# Designing a minibinder for a bacterial sugar N-acetyltransferase

The target is a bacterial UDP-4-amino-4,6-dideoxy-N-acetyl-beta-L-altrosamine N-acetyltransferase: MTNTKIIKLASMISLDTESQLKVREIRNEENVRKWMYTDHVIGVNEHLAWINWLKQDDKQIVFVVLSEECIPMGVVSVNAIDRLHKKADWAYYLTENARGGLGSSLEYNFINFVFDTLGMDKLNCEVIEGNDAVVKLHKKFLFQEEGFRCSNILKNGVRIGVHFLELTKDDWLAGKANIQEKYRGVFEKFSVSIQWQPSEEKVSHPIDQIEAARARNNLNWMSILRLAIEKSPGTAKPIVAEIKRIDREISALTDKITGENV

The starting binder is an 87-residue, three-helix design: GLEEELAEVEEEVAESSREWKEQLRREGASEARVEKYYRIMVFNAQIERVLDRLEEVFESGSDDEAEIERLLRRLLELMEELKAAMS

Modelled complex:
Amino acid sequence: MTNTKIIKLASMISLDTESQLKVREIRNEENVRKWMYTDHVIGVNEHLAWINWLKQDDKQIVFVVLSEECIPMGVVSVNAIDRLHKKADWAYYLTENARGGLGSSLEYNFINFVFDTLGMDKLNCEVIEGNDAVVKLHKKFLFQEEGFRCSNILKNGVRIGVHFLELTKDDWLAGKANIQEKYRGVFEKFSVSIQWQPSEEKVSHPIDQIEAARARNNLNWMSILRLAIEKSPGTAKPIVAEIKRIDREISALTDKITGENV
Amino acid sequence: GLEEELAEVEEEVAESSREWKEQLRREGASEARVEKYYRIMVFNAQIERVLDRLEEVFESGSDDEAEIERLLRRLLELMEELKAAMS
Repeated sequence: MTNTKIIKLASMISLDTESQLKVREIRNEENVRKWMYTDHVIGVNEHLAWINWLKQDDKQIVFVVLSEECIPMGVVSVNAIDRLHKKADWAYYLTENARGGLGSSLEYNFINFVFDTLGMDKLNCEVIEGNDAVVKLHKKFLFQEEGFRCSNILKNGVRIGVHFLELTKDDWLAGKANIQEKYRGVFEKFSVSIQWQPSEEKVSHPIDQIEAARARNNLNWMSILRLAIEKSPGTAKPIVAEIKRIDREISALTDKITGENV
Repeated sequence: GLEEELAEVEEEVAESSREWKEQLRREGASEARVEKYYRIMVFNAQIERVLDRLEEVFESGSDDEAEIERLLRRLLELMEELKAAMS
């Protein structure tokens, strides 16, 4: 048995400021910036302001890759989350010293997380023209290029194209066993744990809580309102009629909220 | 009285909601969306308390029609607030 390294993915917004600032240093590494849409070196205040905006953004989840010693090693993010159409984008970057197949292990585990835990049906990513190593890596994990946009970004005075790759849940489920078998030796080097909803499942999802509360109210109140009419018919009847009308409107709104859930 | 009970219910929901609010934020929900779901939960809990008070009136054998009317009107108000929060 090889010595397995424990890797933890934790939400950026839940980490202390010292850890968040270490992520800024990784993001500013030349080999990381080279493949970003801008070559800008990110300032401290700029980075902290972005993290503050993340607290308000419901279309993004940013995880920090942590060693067993809780030292930041990179970022893996889900972006452009579309809960209606069940699709999202993802991206990652790692510090220069993170080697030995970590990227492959992260990709395998994160694809499973996106499809199995987040409940998405399609996962997309964008890769700047020239970053052939990352395109090849994604294709090893069954991503297929669905398009290329010429001259899509302006970086350092030069127009650069972008590769657009995708993976469907169906294709992943059909092929992931072969990937696991083929790369077993790489995956055995790392135990990747994503600190998110399954480890915190004691807390029911807010939409489930809303539906449960609504169901409890519906079961109780019709019999109670019938009794109120029996006890005070002249006064209670018109009030209960309005209550029933509004209840139908609330039921329709509840259905709309559950249709928007993720 | 009833309004003190409704304020206590709101405090209870505030305390019990801390963990699922953090869960929503980790899933990328905006603060506006977190607040929307919180208000929905508060109003649902308060509606349930008013229904419990109505049931208590009936179980006591009371025929206090003024209290029944007061509770029904408060229930209607809370349902209007719930509808507004859900819109």

The site is a mostly helical stretch near the target's C-terminus, roughly Ser204 to Ile257, where hydrophobic side chains mix with charged and polar ones. The binder meets it mainly with its second and third helices. Residues numbered above 200 always belong to the target, and the rest to the binder.

Nothing here is measured: the structures are computed, and each change in binding reflects how a structure prediction model judges that variant's interface. Each round makes swaps in the parent sequence, the best design so far, and is compared with it.

1. What happens with A29S, E48Q and E65N together? Computed binding drops sharply. In the parent, Glu48 on helix 2 forms a salt bridge with the target's Arg216, Glu65 on helix 3 rests against Ser232, and Ala29 sits in a loop with no lasting target contact. The swaps remove two negative charges, but the model cannot place the variant reliably, so there are no new contacts to show which change matters.

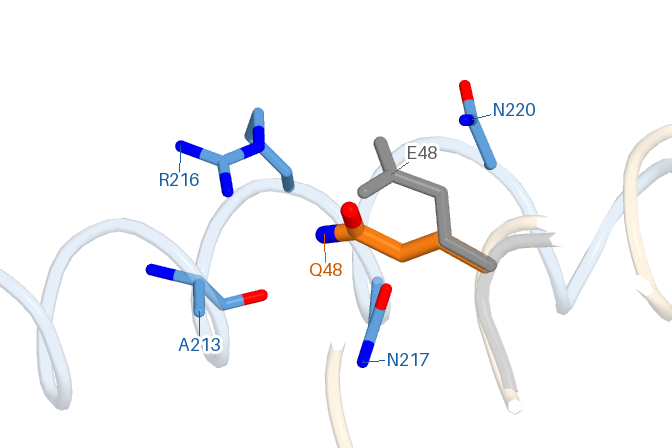
E48Q near the target's Ala213, Arg216, Asn217 and Asn220, with the variant overlaid on the earlier pose, the old side chain gray, the new one orange and target residues blue. Here and below, any dashes link polar atoms that lie close in one sampled model; the discussion ignores those that don't recur across predictions.

2. How does E48Q fare alongside E19G and E80R? This variant is a better predicted binder and becomes the parent sequence. Gln48 trades the Arg216 salt bridge for a hydrogen bond to Asn220. On helix 3, Arg80 keeps the contact Glu80 had with Ile246 and adds a salt bridge to Glu242, while Gly19 on helix 1 gives up a contact with Val203. A positive charge near Glu242 plausibly helps, though no single swap can take the credit.

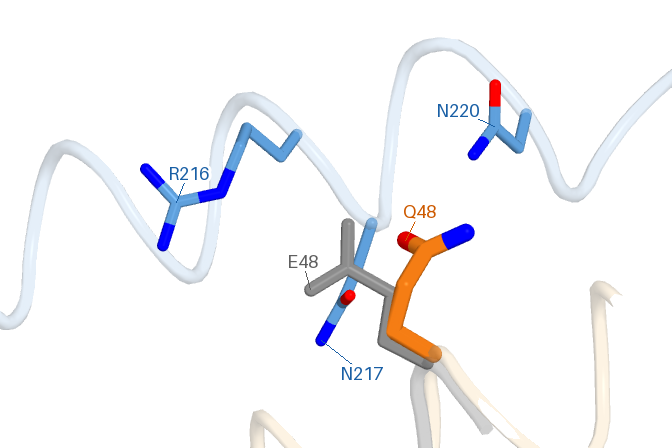
E48Q with the target's Arg216, Asn217 and Asn220.

3. What do L51I, F58L and L72R do? The design is far less likely to bind, by the model, which finds no convincing placement for it. In the parent, Leu51 covers Trp221 and Ile224, Phe58 spans Ile224, Leu227, Ala228 and Lys231, and Leu72 nestles among Ala228, Ala236, Ile239 and Val240. A charged arginine in that last, oily setting is a natural suspect, but the other swaps also reshape hydrophobic contacts.

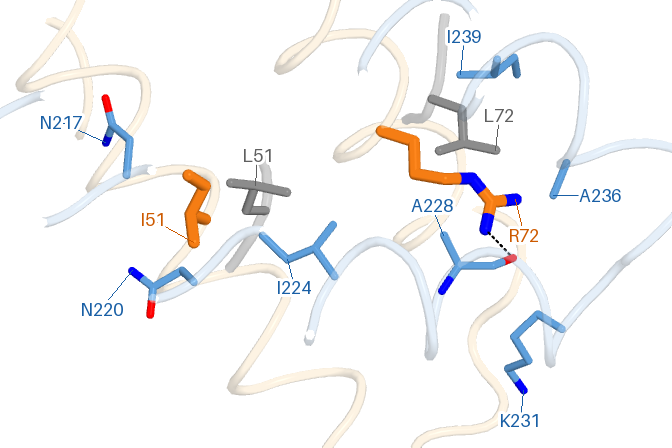
L72R and L51I with target residues including Ile224, Ala228, Ala236 and Ile239.

4. What about M41L with Q48E and R80E? The combination is computed to be strongly unfavorable, and no trustworthy pose emerges. Met41 on helix 2 lies against Gln209 and Ile210 in the parent. The other swaps restore the original glutamates, replacing the side chains that bond to Asn220 and Glu242. Charge repulsion between Glu80 and Glu242 may contribute, although the starting design tolerates that pairing.

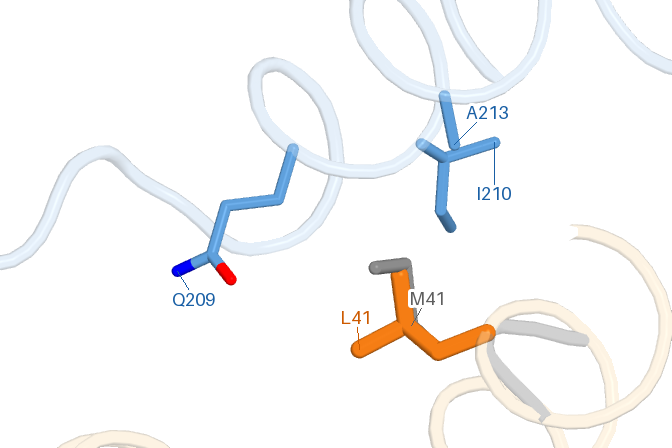
M41L near the target's Gln209, Ile210 and Ala213, with the variant overlaid on the earlier pose.

5. Does E65D alone make a difference? Predicted binding is about the same, and the parent stays. Glu65 rests on Ser232, whereas the shorter aspartate only grazes Ser232 and Lys231. Nearby, the binder's Ile68 loses touch with Ala228. This edge of the interface seems to tolerate a little slack.

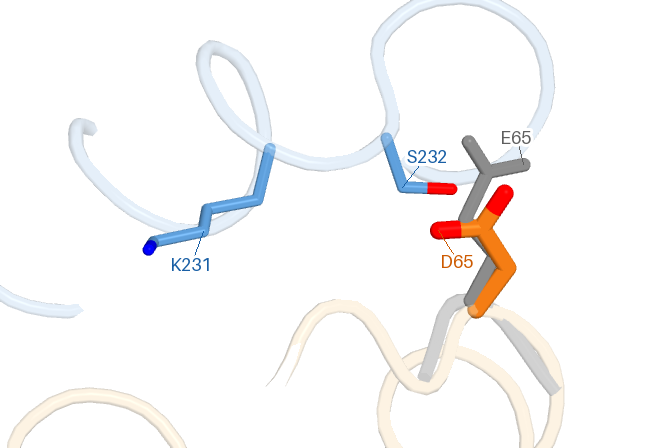
E65D with the target's Lys231 and Ser232.

6. And K83R, further along helix 3? Computed binding hardly moves, so the swap is not kept. Like lysine, arginine forms a salt bridge with Glu249, touches Ile250 and sits near the like-charged Arg245. It also reaches Ile246, and elsewhere Glu27 bonds to His205 and Tyr37 meets Ile257. The additions bring no clear benefit, perhaps because the charge pattern is unchanged.

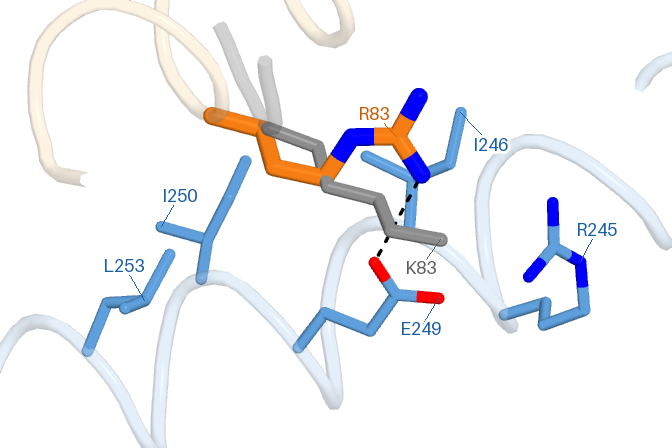
K83R with the target's Arg245, Ile246, Glu249, Ile250 and Leu253.

7. What does M41L do by itself? Computed binding goes up, and Leu41 joins the parent sequence. It touches Gln209 and Ile210 just as methionine does, so the contacts do not explain the gain; the less flexible leucine may simply sit better there. The result also suggests that the loss in round 4 involves one or both of the restored glutamates.

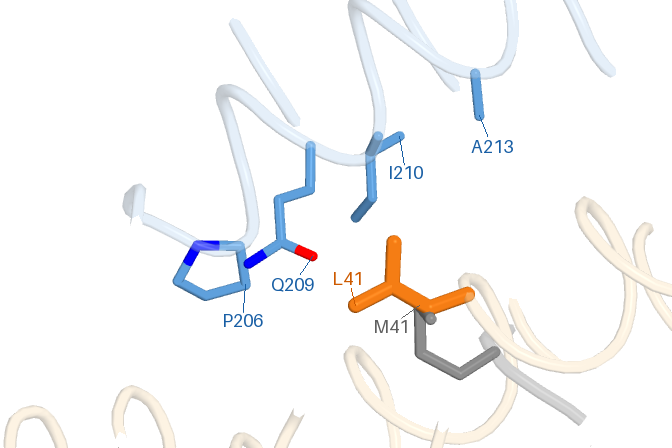
M41L with the target's Pro206, Gln209, Ile210 and Ala213.

8. How do R18K and N44L turn out? The pair is computed to be favorable, and both swaps are carried forward. Asn44 on helix 2 touches only Ala213, while Leu44 reaches Ile210, Ala213 and Arg214 and has a backbone hydrogen bond with Asn217. The binder's Gln48 and Leu51 also gain contacts with Asn217. Residue 18 has no lasting target contact either way, so added hydrophobic coverage at 44 is the likelier cause, though it is not tested alone.

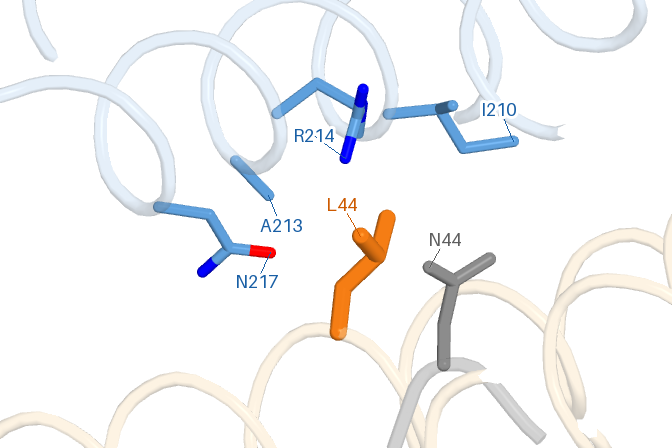
N44L with the target's Ile210, Ala213, Arg214 and Asn217.

9. What comes of F58Y, which adds a hydroxyl to the ring? The result is a poorer predicted binder. Tyr58 keeps phenylalanine's contacts and hydrogen bonds to the backbone of Ile224 and Ala228. The binder's Ser62 gains a backbone hydrogen bond with Lys231, while Lys83 loses Ile246. The contacts do not readily explain the drop, but the cost of burying a polar group may outweigh its new bonds.

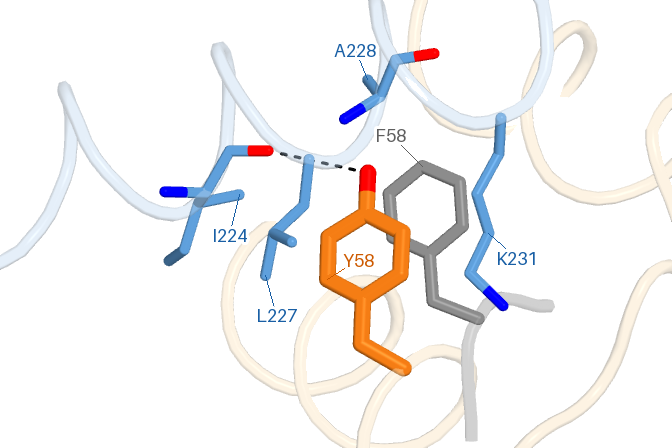
F58Y with the target's Ile224, Leu227, Ala228 and Lys231.

10. Where do S17A, L72A and M86L lead? Computed binding goes down steeply. Of the patch Leu72 covers, Ala72 retains only Ile239, abandoning Ala228, Ala236 and Val240. Leu86 preserves methionine's contacts with Ile250, Leu253 and Ile257, residue 17 stays clear of the target, and Leu41 picks up Pro206. The gap at 72 is the most plausible cause, which fits round 3, where that leucine is also replaced.

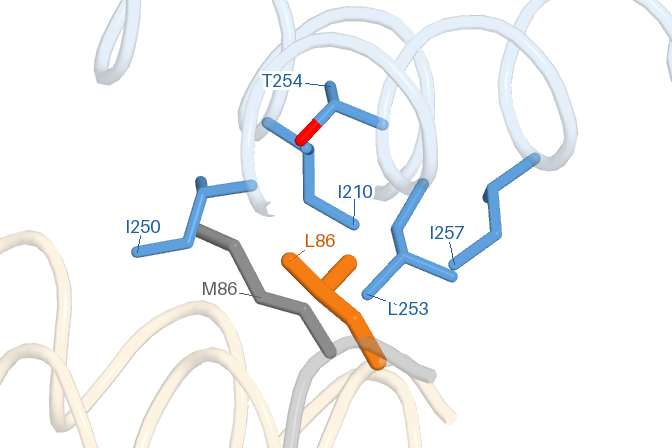
M86L with the target's Ile210, Ile250, Leu253, Thr254 and Ile257.

11. What is the effect of F58M with M86Y? By the model, this design is less likely to bind. Met58 holds Leu227 and Lys231 but lets go of Ile224 and Ala228, and Leu51 also loses Ile224. At the end of helix 3, Tyr86 gains a hydrogen bond to Thr254 and gives up Ile250, which Lys83 now touches. Both swaps sacrifice hydrophobic contacts, so either could be responsible.

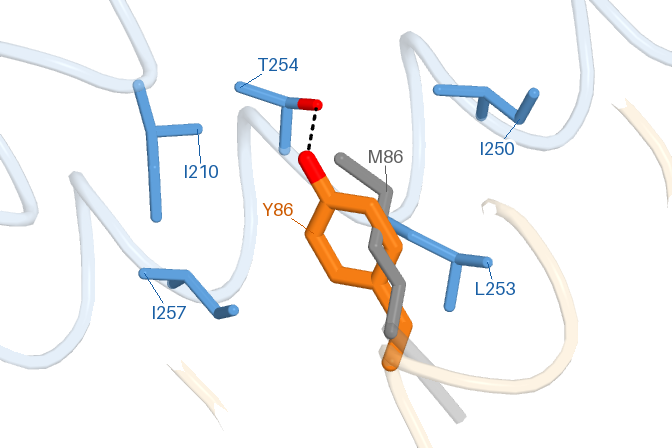
M86Y near the target's Ile210, Ile250, Leu253, Thr254 and Ile257, with the old binder overlaid on the new pose.

12. How does F58Y behave with E55T and L82M? Computed binding falls. This time Tyr58 reaches only Leu227 and Lys231. Thr55 brushes Ile224, where Glu55 has no lasting contact, Met82 touches Ile250 just as leucine does, and Lys83 again loses Ile246. Since F58Y is unfavorable alone, it may account for the decline here too.

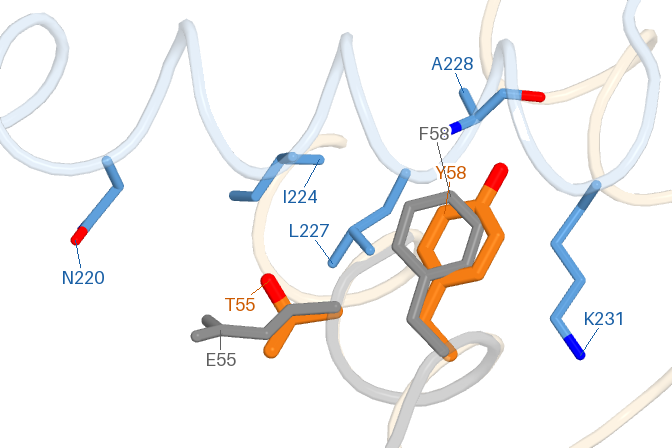
F58Y and E55T with the target's Asn220, Ile224, Leu227, Ala228 and Lys231.

13. What about L44I and L76R? Together they make a poorer predicted binder. Ile44 keeps leucine's side-chain contacts but lacks the backbone hydrogen bond with Asn217, and Leu51 loses Asn217 too. On helix 3, Arg76 retains Glu242 and Ile243, adding Ile239 and a salt bridge to Glu242, while Arg80 slips off Ile246. Isoleucine's branching near the backbone may disturb the fit, or the two arginines may crowd each other.

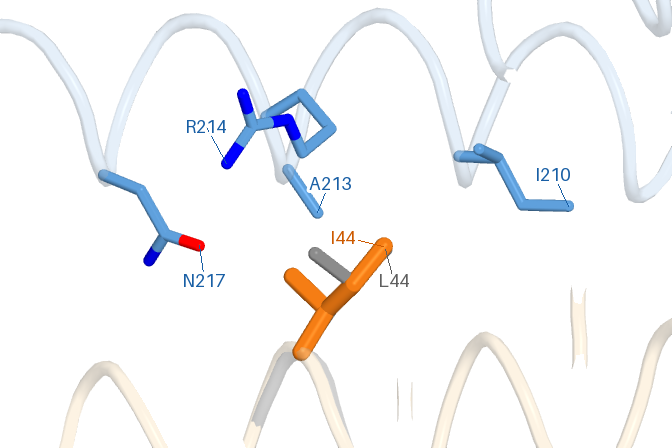
L44I near the target's Ile210, Ala213, Arg214 and Asn217, with the old binder overlaid on the new pose.

14. What does M79P do within helix 3? The swap is computed to be highly unfavorable. Met79 reaches across Trp221, Ile243, Ile246, Asp247 and Ile250, whereas proline keeps only Ile246 and Ile250. Leu51, Ile68 and Leu72 each shed a contact, while Lys36, Tyr37 and Ile40 gain contacts around Thr254 and Ile257. Proline lacks the backbone NH a helix relies on, so it probably distorts the helix as well as leaving a hole.

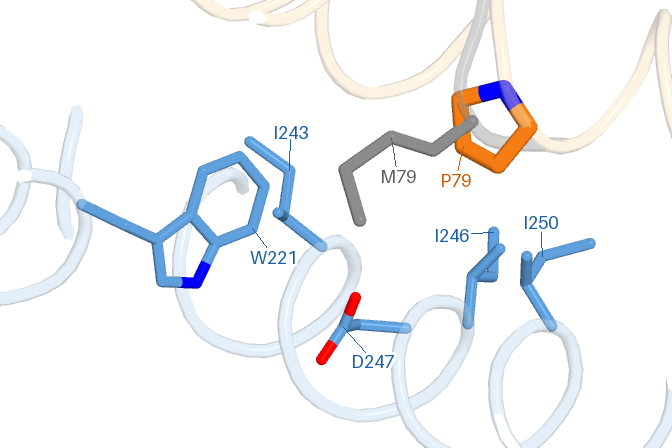
M79P with the target's Trp221, Ile243, Ile246, Asp247 and Ile250.

15. How do L76A and R80H fare? Predicted binding is essentially level, and the parent stays. Ala76 still touches Ile243 but no longer Glu242. His80 keeps Ile246 and replaces the Glu242 salt bridge with a hydrogen bond. Unless the swaps offset each other, position 76 needs little bulk and position 80 accepts another hydrogen bond donor.

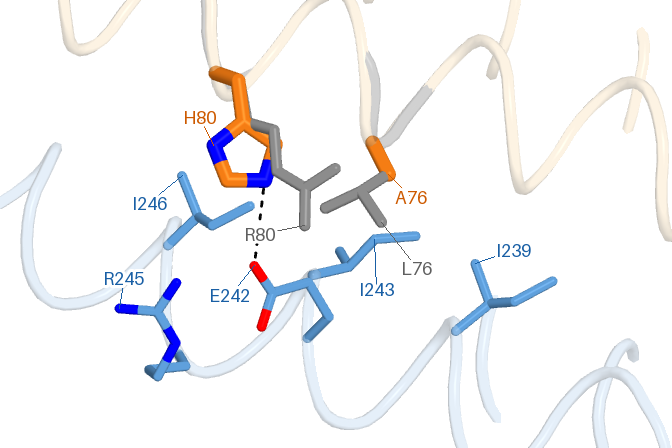
L76A and R80H near the target's Ile239, Glu242, Ile243, Arg245 and Ile246, with the old binder overlaid on the new pose.

The best design is the one from round 8, carrying R18K, E19G, M41L, N44L, E48Q and E80R. It is a far better predicted binder than the start, with a confidently modelled interface: GLEEELAEVEEEVAESSKGWKEQLRREGASEARVEKYYRILVFLAQIQRVLDRLEEVFESGSDDEAEIERLLRRLLELMRELKAAMS

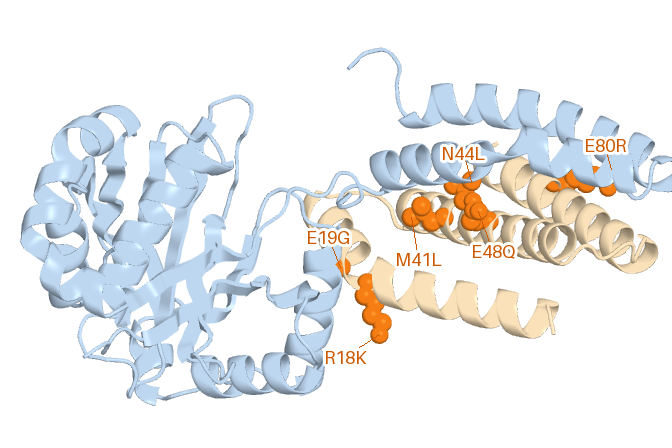
The final complex, with the target pale blue, the binder pale orange and side chains that differ from the start as orange spheres.

So what does this target want? The predictions favor a long hydrophobic face on the binder's second and third helices. Leu41 and Leu44 cover the target's Ile210 region, Leu51 and Phe58 lie along Ile224, Leu72 fills the patch by Ala236 and Val240, Met79 spans Trp221 to Ile250, and Met86 covers the far end. The single-swap evidence favors leucine over methionine at 41, phenylalanine over tyrosine at 58, and methionine over proline at 79.

Around that face, the model appears to prefer neutral glutamine at 48 near Asn217 and a hydrogen bond donor at 80 facing Glu242. It accepts lysine or arginine at 83 beside Glu249, and either acidic residue at 65. The predictions argue against shrinking or charging Leu72, replacing Phe58, breaking helix 3, or returning both 48 and 80 to glutamate. In these models, an extra hydrogen bond or salt bridge does not by itself mean better binding.